# Side-chain changes at the interface between an antibody Fv and a toxin

## The starting design

The starting design was a 227-residue antibody Fv, modelled against a toxin with its heavy chain (VH) supplying most of the interface and its light chain (VL) the remainder. The target sequence may represent only one domain of the toxin. All structures and binding outcomes described here were computed, and none was measured experimentally.

Target sequence: MEVRASARKHGINDDAMLHAYRNALRYVELEYHGEVQLLVIGPDQTGRLLELVIPADEPPRIIHANVLRPKFYDYLR

Starting design: VH: QVQLVQSGAEVKKPGASVKVSCKASGYTSKLLIIHWVRQAPGQGLEWMGYIPLILDTIKYNEKFKGKATMTSDTSASTAYMELSSLRSDDTAVYYCAREDAGGSNYLDYWGQGTTVTVSS VL: DIVMTQSPSTLSASVGDRVTITCKASQSIGSILAWYQQKPGKAPKLLISDASTLQSGVPSRFSGSGSGTEFTLTISSLQPDDFATYFCQQGLEEELTFGQGTKLEIK

The two are predicted to dock like this:
């Protein structure tokens, strides 16, 4: 799994992103400018919930990461 | 391409209510988040809150709690904002805008605005 | 509560001028800043995201720079179509805040 520079803009380190990806709790399909992407929700190594965005096309890559924003909490139910 | 079309201008008396609509078209995302932004005459932009069309978590700017109520009709791809107990200082243009789903909290498409005039 | 402060409030310039508008955040927002252009009677239009990324269709005479707490929007050679009001906005928090705006007027 590649981590793109754009994914680091909120200060989430690569190991935290990869941990959240490997331990994902939820997958949600998004559309961004006509392209399919996945919103992935999972914990980092400390149990803090992160949100990741991963495009559906090749190569597999994380392009966005942040601490899970409240607007997505309902996905956990 | 995405379009946001808002309901027409409203003239109201103090104490009345108004409900502004924002219909989204030209997209197929399962996550559409609509923000409401107001602009009083000659003033800047003021964020009022957001409503996701599918999810339940609505966020209000504390300043507008009790004044504004955001609702949605997911089957119609339409967001609504109701303003209650209107006063003359509620006179403004009210915009809806879409949050860019691929990243940070930016507003990449805007409706044309709805002018609400409250005259005594 | 991230307060965004723009300067100047009004800027008078001539066609062909280079103009710079400044936006200051009350705390670090990294590079998570947008610039919007608004013409009279129209909705704002997103010009720049992430401090420096031009949106599709935005002329290359527009550029953005900065990080942390201080950001600039530059128009390298002002055109008649550029007379408008410009707003910065922090996108770091879900509670959006805008600068008060800079009105760019023809001299």
């Amino acid at each position: 799994m590649e981590v793109r520079a754009s994914a680091r803009k909120h200060g989430i380190n690569d190991d935290a992103m990869l941990h959240a990806y490997r331990n994902a709790l939820r997958y949600v399909e998004l559309e961004y400018h006509g392209e399919v992407q996945l919103l992935v929700i999972g914990p980092d190594q400390t149990g803090r919930l992160l949100e990741l965005v991963i495009p559906a096309d090749e190569p597999p890559r994380i392009i966005h990461a942040n601490v899970l924003r409240p607007k997505f909490y309902d996905y956990l139910r | 391409q995405v379009q946001l079309v808002q309901s027409g201008a409203e003239v109201k008396k103090p104490g009345a209510s108004v409900k502004v609509s924002c219909k989204a078209s030209g997209y197929t995302s399962k996550l559409l988040i609509i923000h409401w932004v107001r602009q009083a005459p000659g003033q800047g932009l003021e964020w009022m809150g957001y409503i996701p069309l599918i999810l339940d978590t609505i966020k209000y700017n504390e300043k507008f709690k009790g004044k504004a109520t955001m609702t949605s009709d997911t089957s119609a791809s339409t967001a609504y904002m109701e303003l209650s107990s209107l006063r003359s200082d509620d006179t403004a243009v009210y915009y809806c805008a879409r949050e860019d789903a691929g990243g940070s909290n930016y507003l990449d498409y805007w409706g044309q605005g709805t002018t609400v005039t409250v005259s005594s | 509560d991230i307060v965004m402060t723009q300067s100047p409030s009004t800027l008078s310039a001539s066609v062909g001028d280079r103009v710079t508008i400044t936006c200051k955040a009350s705390q670090s927002i990294g590079s998570i800043l947008a610039w919007y252009q608004q013409k009279p009677g129209k909705a704002p239009k997103l010009l720049i995201s992430d401090a420096s990324t031009l949106q599709s269709g935005v002329p290359s005479r527009f550029s953005g720079s900065g990080s942390g707490t201080e950001f600039t929007l530059t128009i390298s050679s002002l055109q008649p179509d550029d007379f408008a009001t410009y707003f910065c906005q922090q996108g770091l928090e879900e509670e959006l805040t805008f600068g008060q705006g800079t009105k760019l007027e023809i001299k």

Numbering runs sequentially along each chain and follows no antibody scheme. Binder residues carry the prefix VH or VL, and residues without a prefix belong to the target.

The Fv covered three regions of the target. CDR-H1 and part of CDR-H3 lay along the strand from Val28 to Tyr32. Arg69 and the following helix were surrounded by the VH loops and CDR-L3, with VH Glu99 and VL Glu94 both pairing with Lys71. At Lys9 and His10, VL Ile32 provided packing, VL Asp50 a salt bridge and VH Ser104 a hydrogen bond. Each variant was built on the current lead, initially this design, and compared with it.

## VH p.Asp100Ile and VH p.Ser104Asp

Together, VH p.Asp100Ile and VH p.Ser104Asp appeared to improve predicted binding greatly. Within CDR-H3, the isoleucine lay against Tyr32 as its predecessor had, but offered the ring a nonpolar surface. VH Asp104 kept the hydrogen bond to His10, packed against that residue and added a salt bridge to Lys9. Both changes were chemically plausible contributors, and their effects could not be separated. This variant became the current lead.

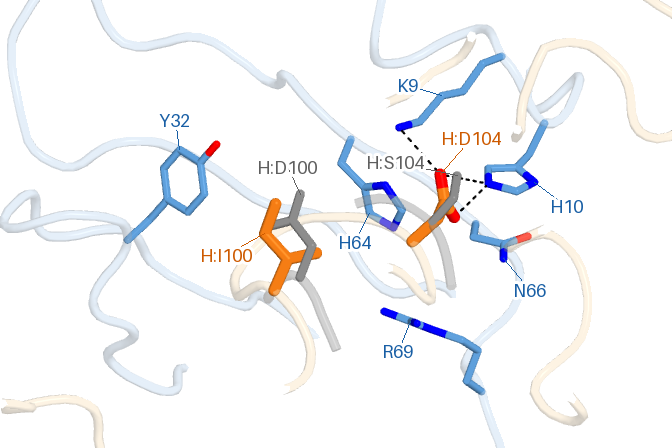
VH p.Asp100Ile and VH p.Ser104Asp near target Lys9, His10 and Tyr32, with old side chains in gray, new ones in orange and target residues in blue. These views use one predicted model apiece and draw its polar contacts as dashes; the text goes by what most predictions agree on, which may be fewer bonds.

## VH p.Pro52Leu

Applied to the current lead, VH p.Pro52Leu was predicted to be beneficial for binding. The CDR-H2 proline had made no lasting contact, whereas leucine reached Phe72 on the helix. Its neighbours adjusted: VH Ile33 moved from Lys71 to Phe72, VH Leu31 gained Tyr75, and VH Leu55 left Phe72. Better hydrophobic coverage of these aromatic rings probably explained the gain, and the change was carried forward.

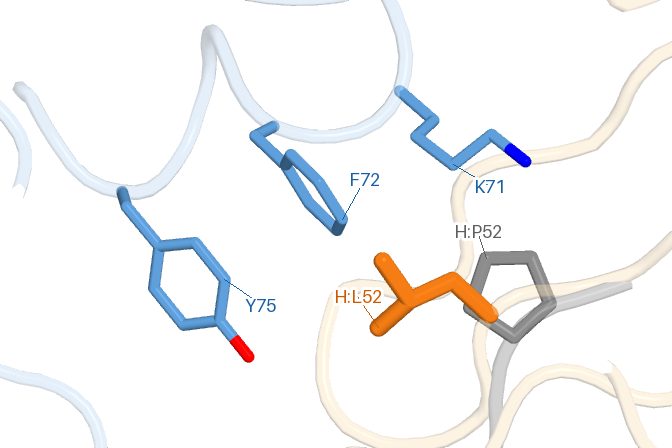
VH p.Pro52Leu beside target Lys71, Phe72 and Tyr75.

## VH p.Leu31Ile

For the VH p.Leu31Ile variant, the modelled strength of binding stayed about the same. Isoleucine preserved this CDR-H1 position's packing against Leu30, Phe72 and Tyr75 and also reached Val28. The two isomers apparently served the hydrophobic patch about equally well, and leucine was retained.

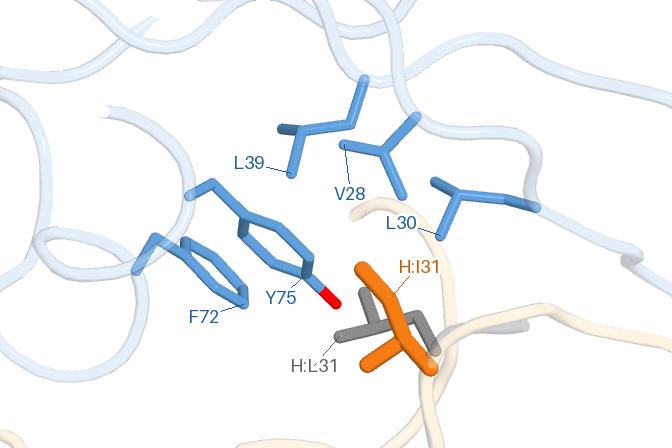
VH p.Leu31Ile among target Val28, Leu30, Phe72 and Tyr75.

## VL p.Ile32Pro

VL p.Ile32Pro appeared to impair computed binding. The CDR-L1 isoleucine had rested against both Lys9 and His10, while proline only grazed His10. Its compact ring probably lacked the reach to cover this site, and the change was not kept.

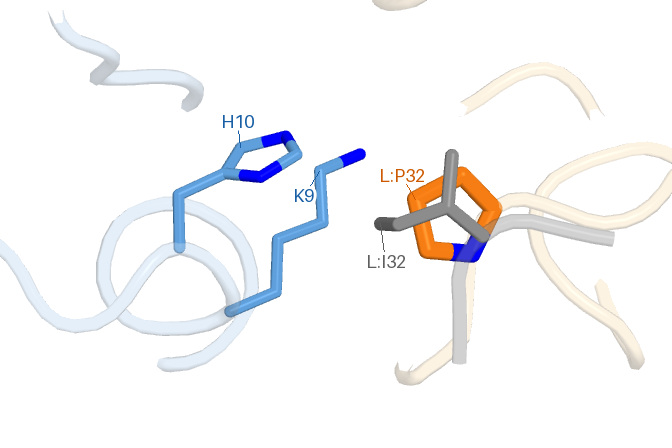
VL p.Ile32Pro next to target Lys9 and His10.

## VH p.Thr57Trp

In this binder, VH p.Thr57Trp was predicted to be strongly detrimental to binding. Tryptophan kept the CDR-H2 threonine's contact with Lys71 and added Pro70. However, VL Glu94 lost its salt bridge and hydrogen bond to Lys71, and VH Leu31 lost Tyr75. The bulky indole seemed to gain its packing at the expense of neighbouring interactions, so threonine stayed.

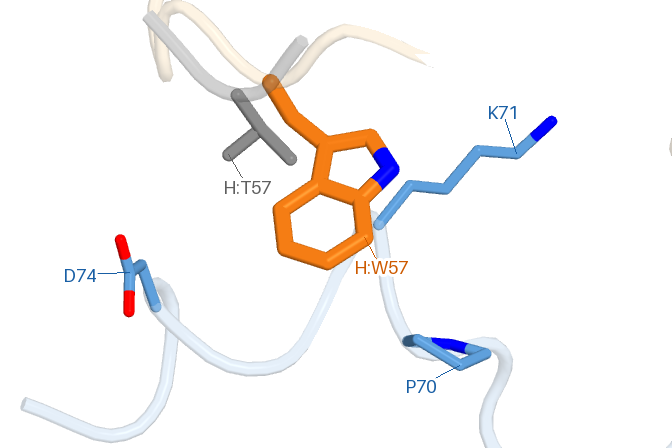
VH p.Thr57Trp with target Pro70, Lys71 and Asp74.

## VH p.Ala101Pro

With VH p.Ala101Pro, the expected strength of binding grew. Alanine at this CDR-H3 position had touched only Tyr32, whereas proline spanned Leu30 and Tyr32, which project from the same face of the strand. The ring probably fitted that nonpolar surface and may also have stiffened the loop. The variant became the current lead.

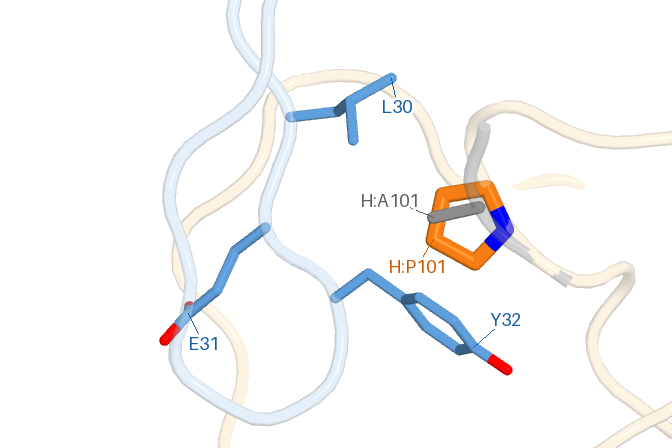
VH p.Ala101Pro alongside target Leu30, Glu31 and Tyr32.

## VL p.Glu94Val

VL p.Glu94Val appeared to weaken modelled binding. The CDR-L3 glutamate had packed against Lys71, paired with its charge and hydrogen-bonded to its backbone. Valine, short and uncharged, held no stable contact, and the salt bridge from VH Glu99 to Arg69 also disappeared. Glutamate was retained.

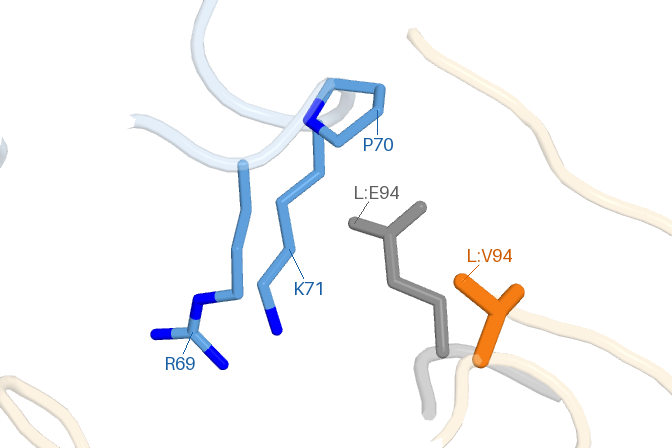
VL p.Glu94Val near target Arg69, Pro70 and Lys71.

## VH p.Pro101Leu

Applied to the current lead, VH p.Pro101Leu was predicted to be detrimental to binding. Leucine lay against Glu31 and gave up the proline's contacts with Leu30 and Tyr32. This suggested that hydrophobicity was insufficient without a matching shape, and the change was set aside.

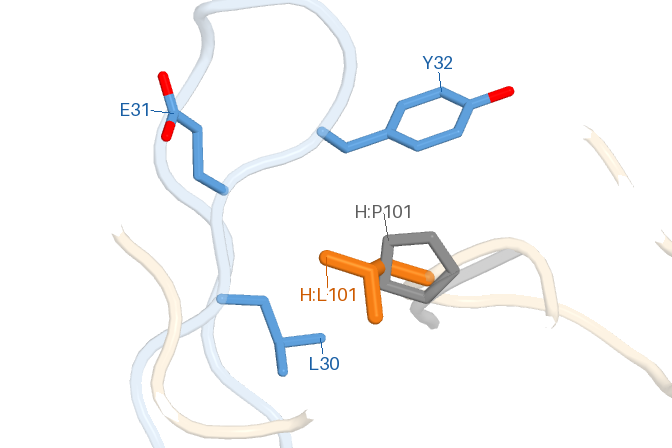
VH p.Pro101Leu with target Leu30, Glu31 and Tyr32.

## VH p.Pro101Lys

For the VH p.Pro101Lys variant, the computed strength of binding shrank sharply. Lysine merely brushed Glu31 and Tyr32, forming no salt bridge with the glutamate. A flexible, charged side chain seemed a poor substitute for the ring that had covered Leu30 and Tyr32, and proline remained.

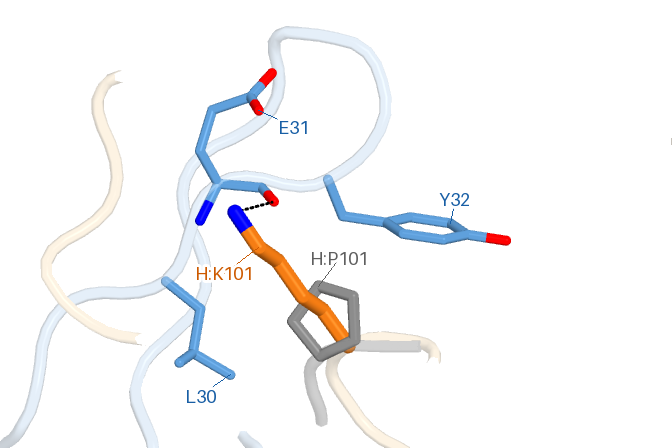
VH p.Pro101Lys beside target Leu30, Glu31 and Tyr32.

## VL p.Ile32Leu

VL p.Ile32Leu appeared to have essentially no effect on predicted binding. Leucine lost the contact with Lys9 but, unlike proline, stayed packed against His10. Covering the histidine may therefore have been the more important role of this position. The current lead was unchanged.

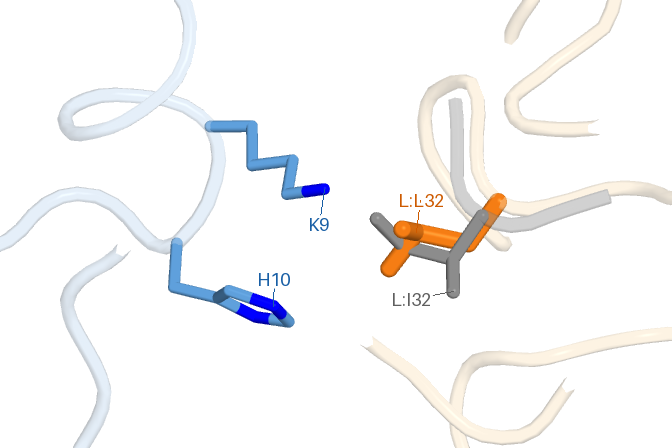
VL p.Ile32Leu near target Lys9 and His10.

## VH p.Pro101Asn

In this binder, VH p.Pro101Asn was predicted to be unfavourable for binding. Asparagine kept Leu30 and hydrogen-bonded to the Glu31 backbone, but no longer packed against Tyr32. New contacts elsewhere, including a salt bridge from VH Arg98 to Glu31 and a hydrogen bond from VH Tyr109 to His33, apparently did not compensate. The change was not adopted.

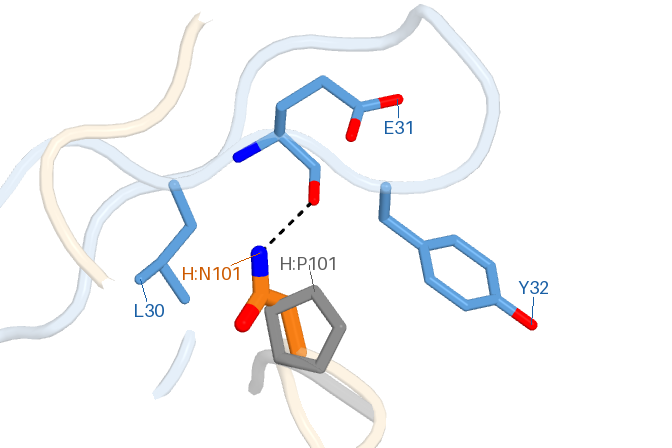
VH p.Pro101Asn alongside target Leu30, Glu31 and Tyr32.

## VH p.Pro101Asn and VL p.Ser31Tyr

When VH p.Pro101Asn was combined with VL p.Ser31Tyr, the modelled strength of binding fell. Asparagine again exchanged packing against Tyr32 for a hydrogen bond to the Glu31 backbone. In CDR-L1, tyrosine settled against Lys9, which serine had scarcely reached. The tyrosine did not rescue the variant, although its effect alone was untested, and neither change was kept.

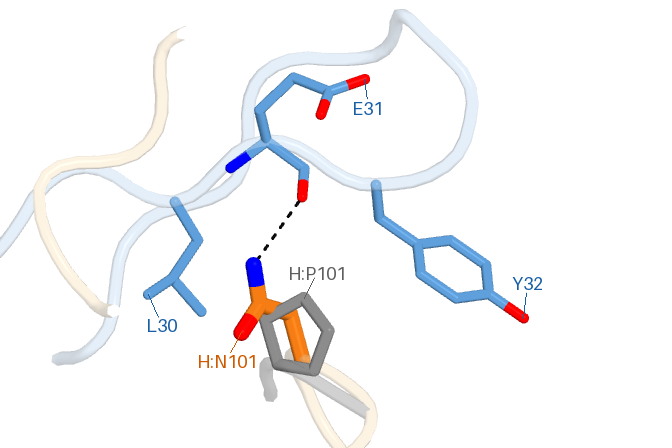
The VH p.Pro101Asn change of this pair, with target Leu30, Glu31 and Tyr32.

## VL p.Glu94Trp

VL p.Glu94Trp appeared to impair predicted binding severely. Like valine, tryptophan lost all the glutamate's interactions with Lys71 and found no persistent replacement, while VH Glu99 again lost its salt bridge to Arg69. The contacts did not explain why the penalty was larger than with valine. Glutamate stayed in place.

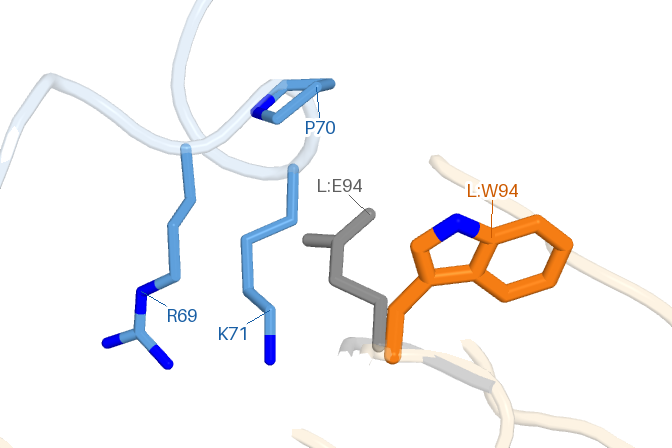
VL p.Glu94Trp next to target Arg69, Pro70 and Lys71.

## VH p.Leu31Phe

Applied to the current lead, VH p.Leu31Phe was predicted to benefit binding. Phenylalanine contacted Leu30 and Phe72, as leucine had in that design, and its larger aromatic surface may have filled the patch more fully than either aliphatic residue. Nearby, VH Ser29 gained hydrogen bonds to the Glu29 backbone and to Glu31. Although VL Glu94 lost its salt bridge to Lys71, the variant became the current lead.

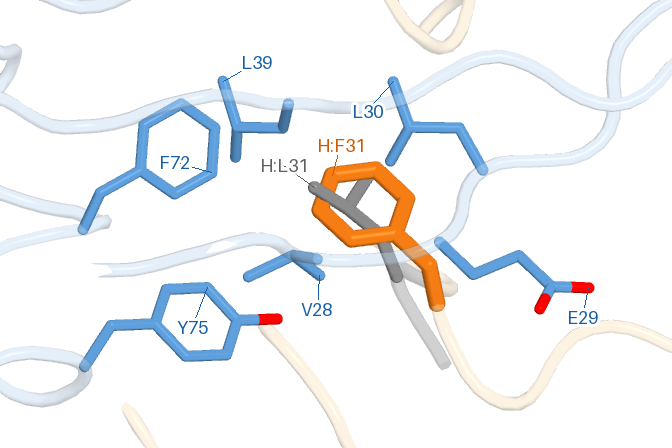
VH p.Leu31Phe among target Val28, Glu29, Leu30, Phe72 and Tyr75.

## VH p.Ile100Phe

For the VH p.Ile100Phe variant, the expected strength of binding declined. Phenylalanine extended beyond the isoleucine's contact with Tyr32 to Leu30 and Gln37. However, VH Pro101 lost Tyr32, and VH Ser29 lost its hold on Glu31. The larger ring probably competed with neighbours already well placed on the strand, and isoleucine was retained.

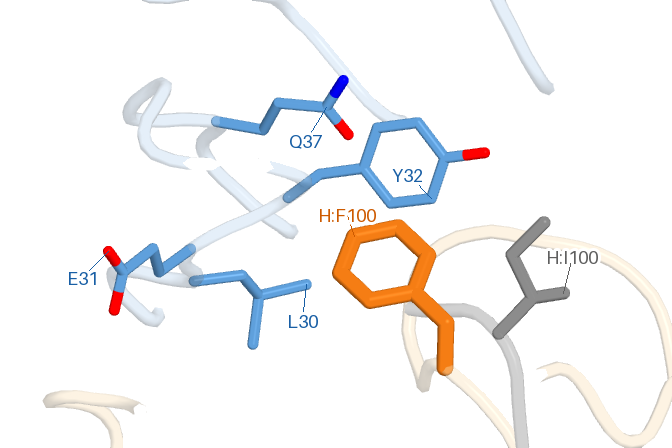
VH p.Ile100Phe with target Leu30, Glu31, Tyr32 and Gln37.

## VH p.Thr28Lys

VH p.Thr28Lys appeared to leave computed binding about the same. This CDR-H1 position lost its side-chain hydrogen bond to Glu31 but kept the one made by its backbone, and lysine added no salt bridge. The main chain thus seemed to matter more than the side chain here. The change was not carried forward.

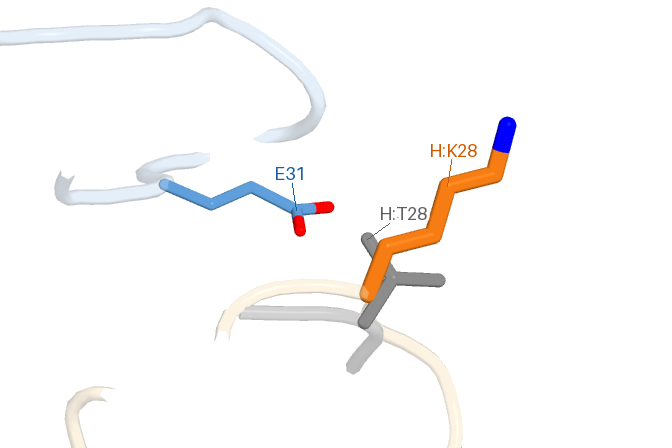
VH p.Thr28Lys beside target Glu31.

## VH p.Leu55Tyr and VH p.Tyr109Pro

Applied together, VH p.Leu55Tyr and VH p.Tyr109Pro were predicted to be detrimental to binding. The CDR-H2 tyrosine lay against Asp74 and Tyr75 as leucine had, while the CDR-H3 proline removed a marginal contact with His33. Elsewhere, VH Leu52 lost Phe72 and VH Ser29 lost Glu31, which may have outweighed gains such as new hydrogen bonds to Asp74 and Tyr32. The decline could not be assigned to either change alone, and both were set aside.

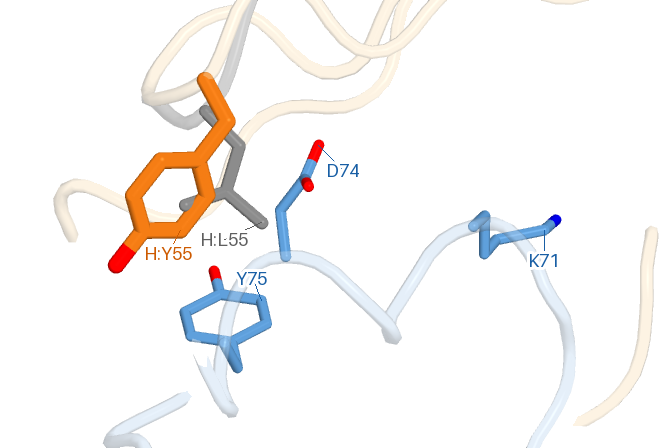
VH p.Leu55Tyr near target Lys71, Asp74 and Tyr75.

## The final design

The highest-ranked design combined VH p.Leu31Phe, p.Pro52Leu, p.Asp100Ile, p.Ala101Pro and p.Ser104Asp with an unchanged VL. Its predicted binding was far better than that of the starting design, and its interface was modelled with confidence.

Final design: VH: QVQLVQSGAEVKKPGASVKVSCKASGYTSKFLIIHWVRQAPGQGLEWMGYILLILDTIKYNEKFKGKATMTSDTSASTAYMELSSLRSDDTAVYYCAREIPGGDNYLDYWGQGTTVTVSS VL: DIVMTQSPSTLSASVGDRVTITCKASQSIGSILAWYQQKPGKAPKLLISDASTLQSGVPSRFSGSGSGTEFTLTISSLQPDDFATYFCQQGLEEELTFGQGTKLEIK

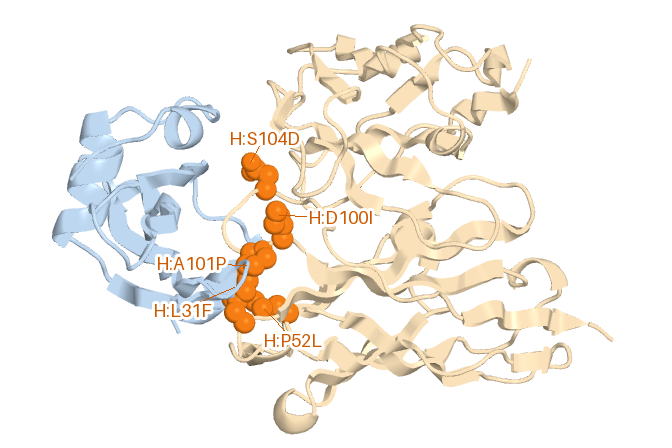
The whole final complex, with the target in pale blue, the binder in pale orange and the side chains that differ from the start as orange spheres.

## What the target favoured in a binder

The predictions favoured closely fitted nonpolar side chains over Leu30, Tyr32 and Phe72: phenylalanine at VH 31, leucine at VH 52 and proline at VH 101, the only residue tried there that covered both Leu30 and Tyr32. At VH 100, isoleucine was preferred to phenylalanine. Hydrogen bonds from VH Thr28 and VH Ser29 lined the strand, although VH 28 tolerated lysine.

Around the target's basic residues, the favoured design was acidic and polar. VH Glu99 and VH Asn105 engaged Arg69 and Lys71, and glutamate at VL 94 outranked both hydrophobic replacements, even though its salt bridge was absent from the final model. VL Asp50 and VH Asp104, the latter tested only as part of a pair, met Lys9, while isoleucine or leucine at VL 32 covered His10.

The predictions disfavoured replacing VH Pro101 or VL Glu94, placing proline at VL 32, and introducing large aromatic rings at VH 57 or VH 100. At those last two positions, the extra contacts of a bigger side chain came with losses among its neighbours and weaker predicted binding overall.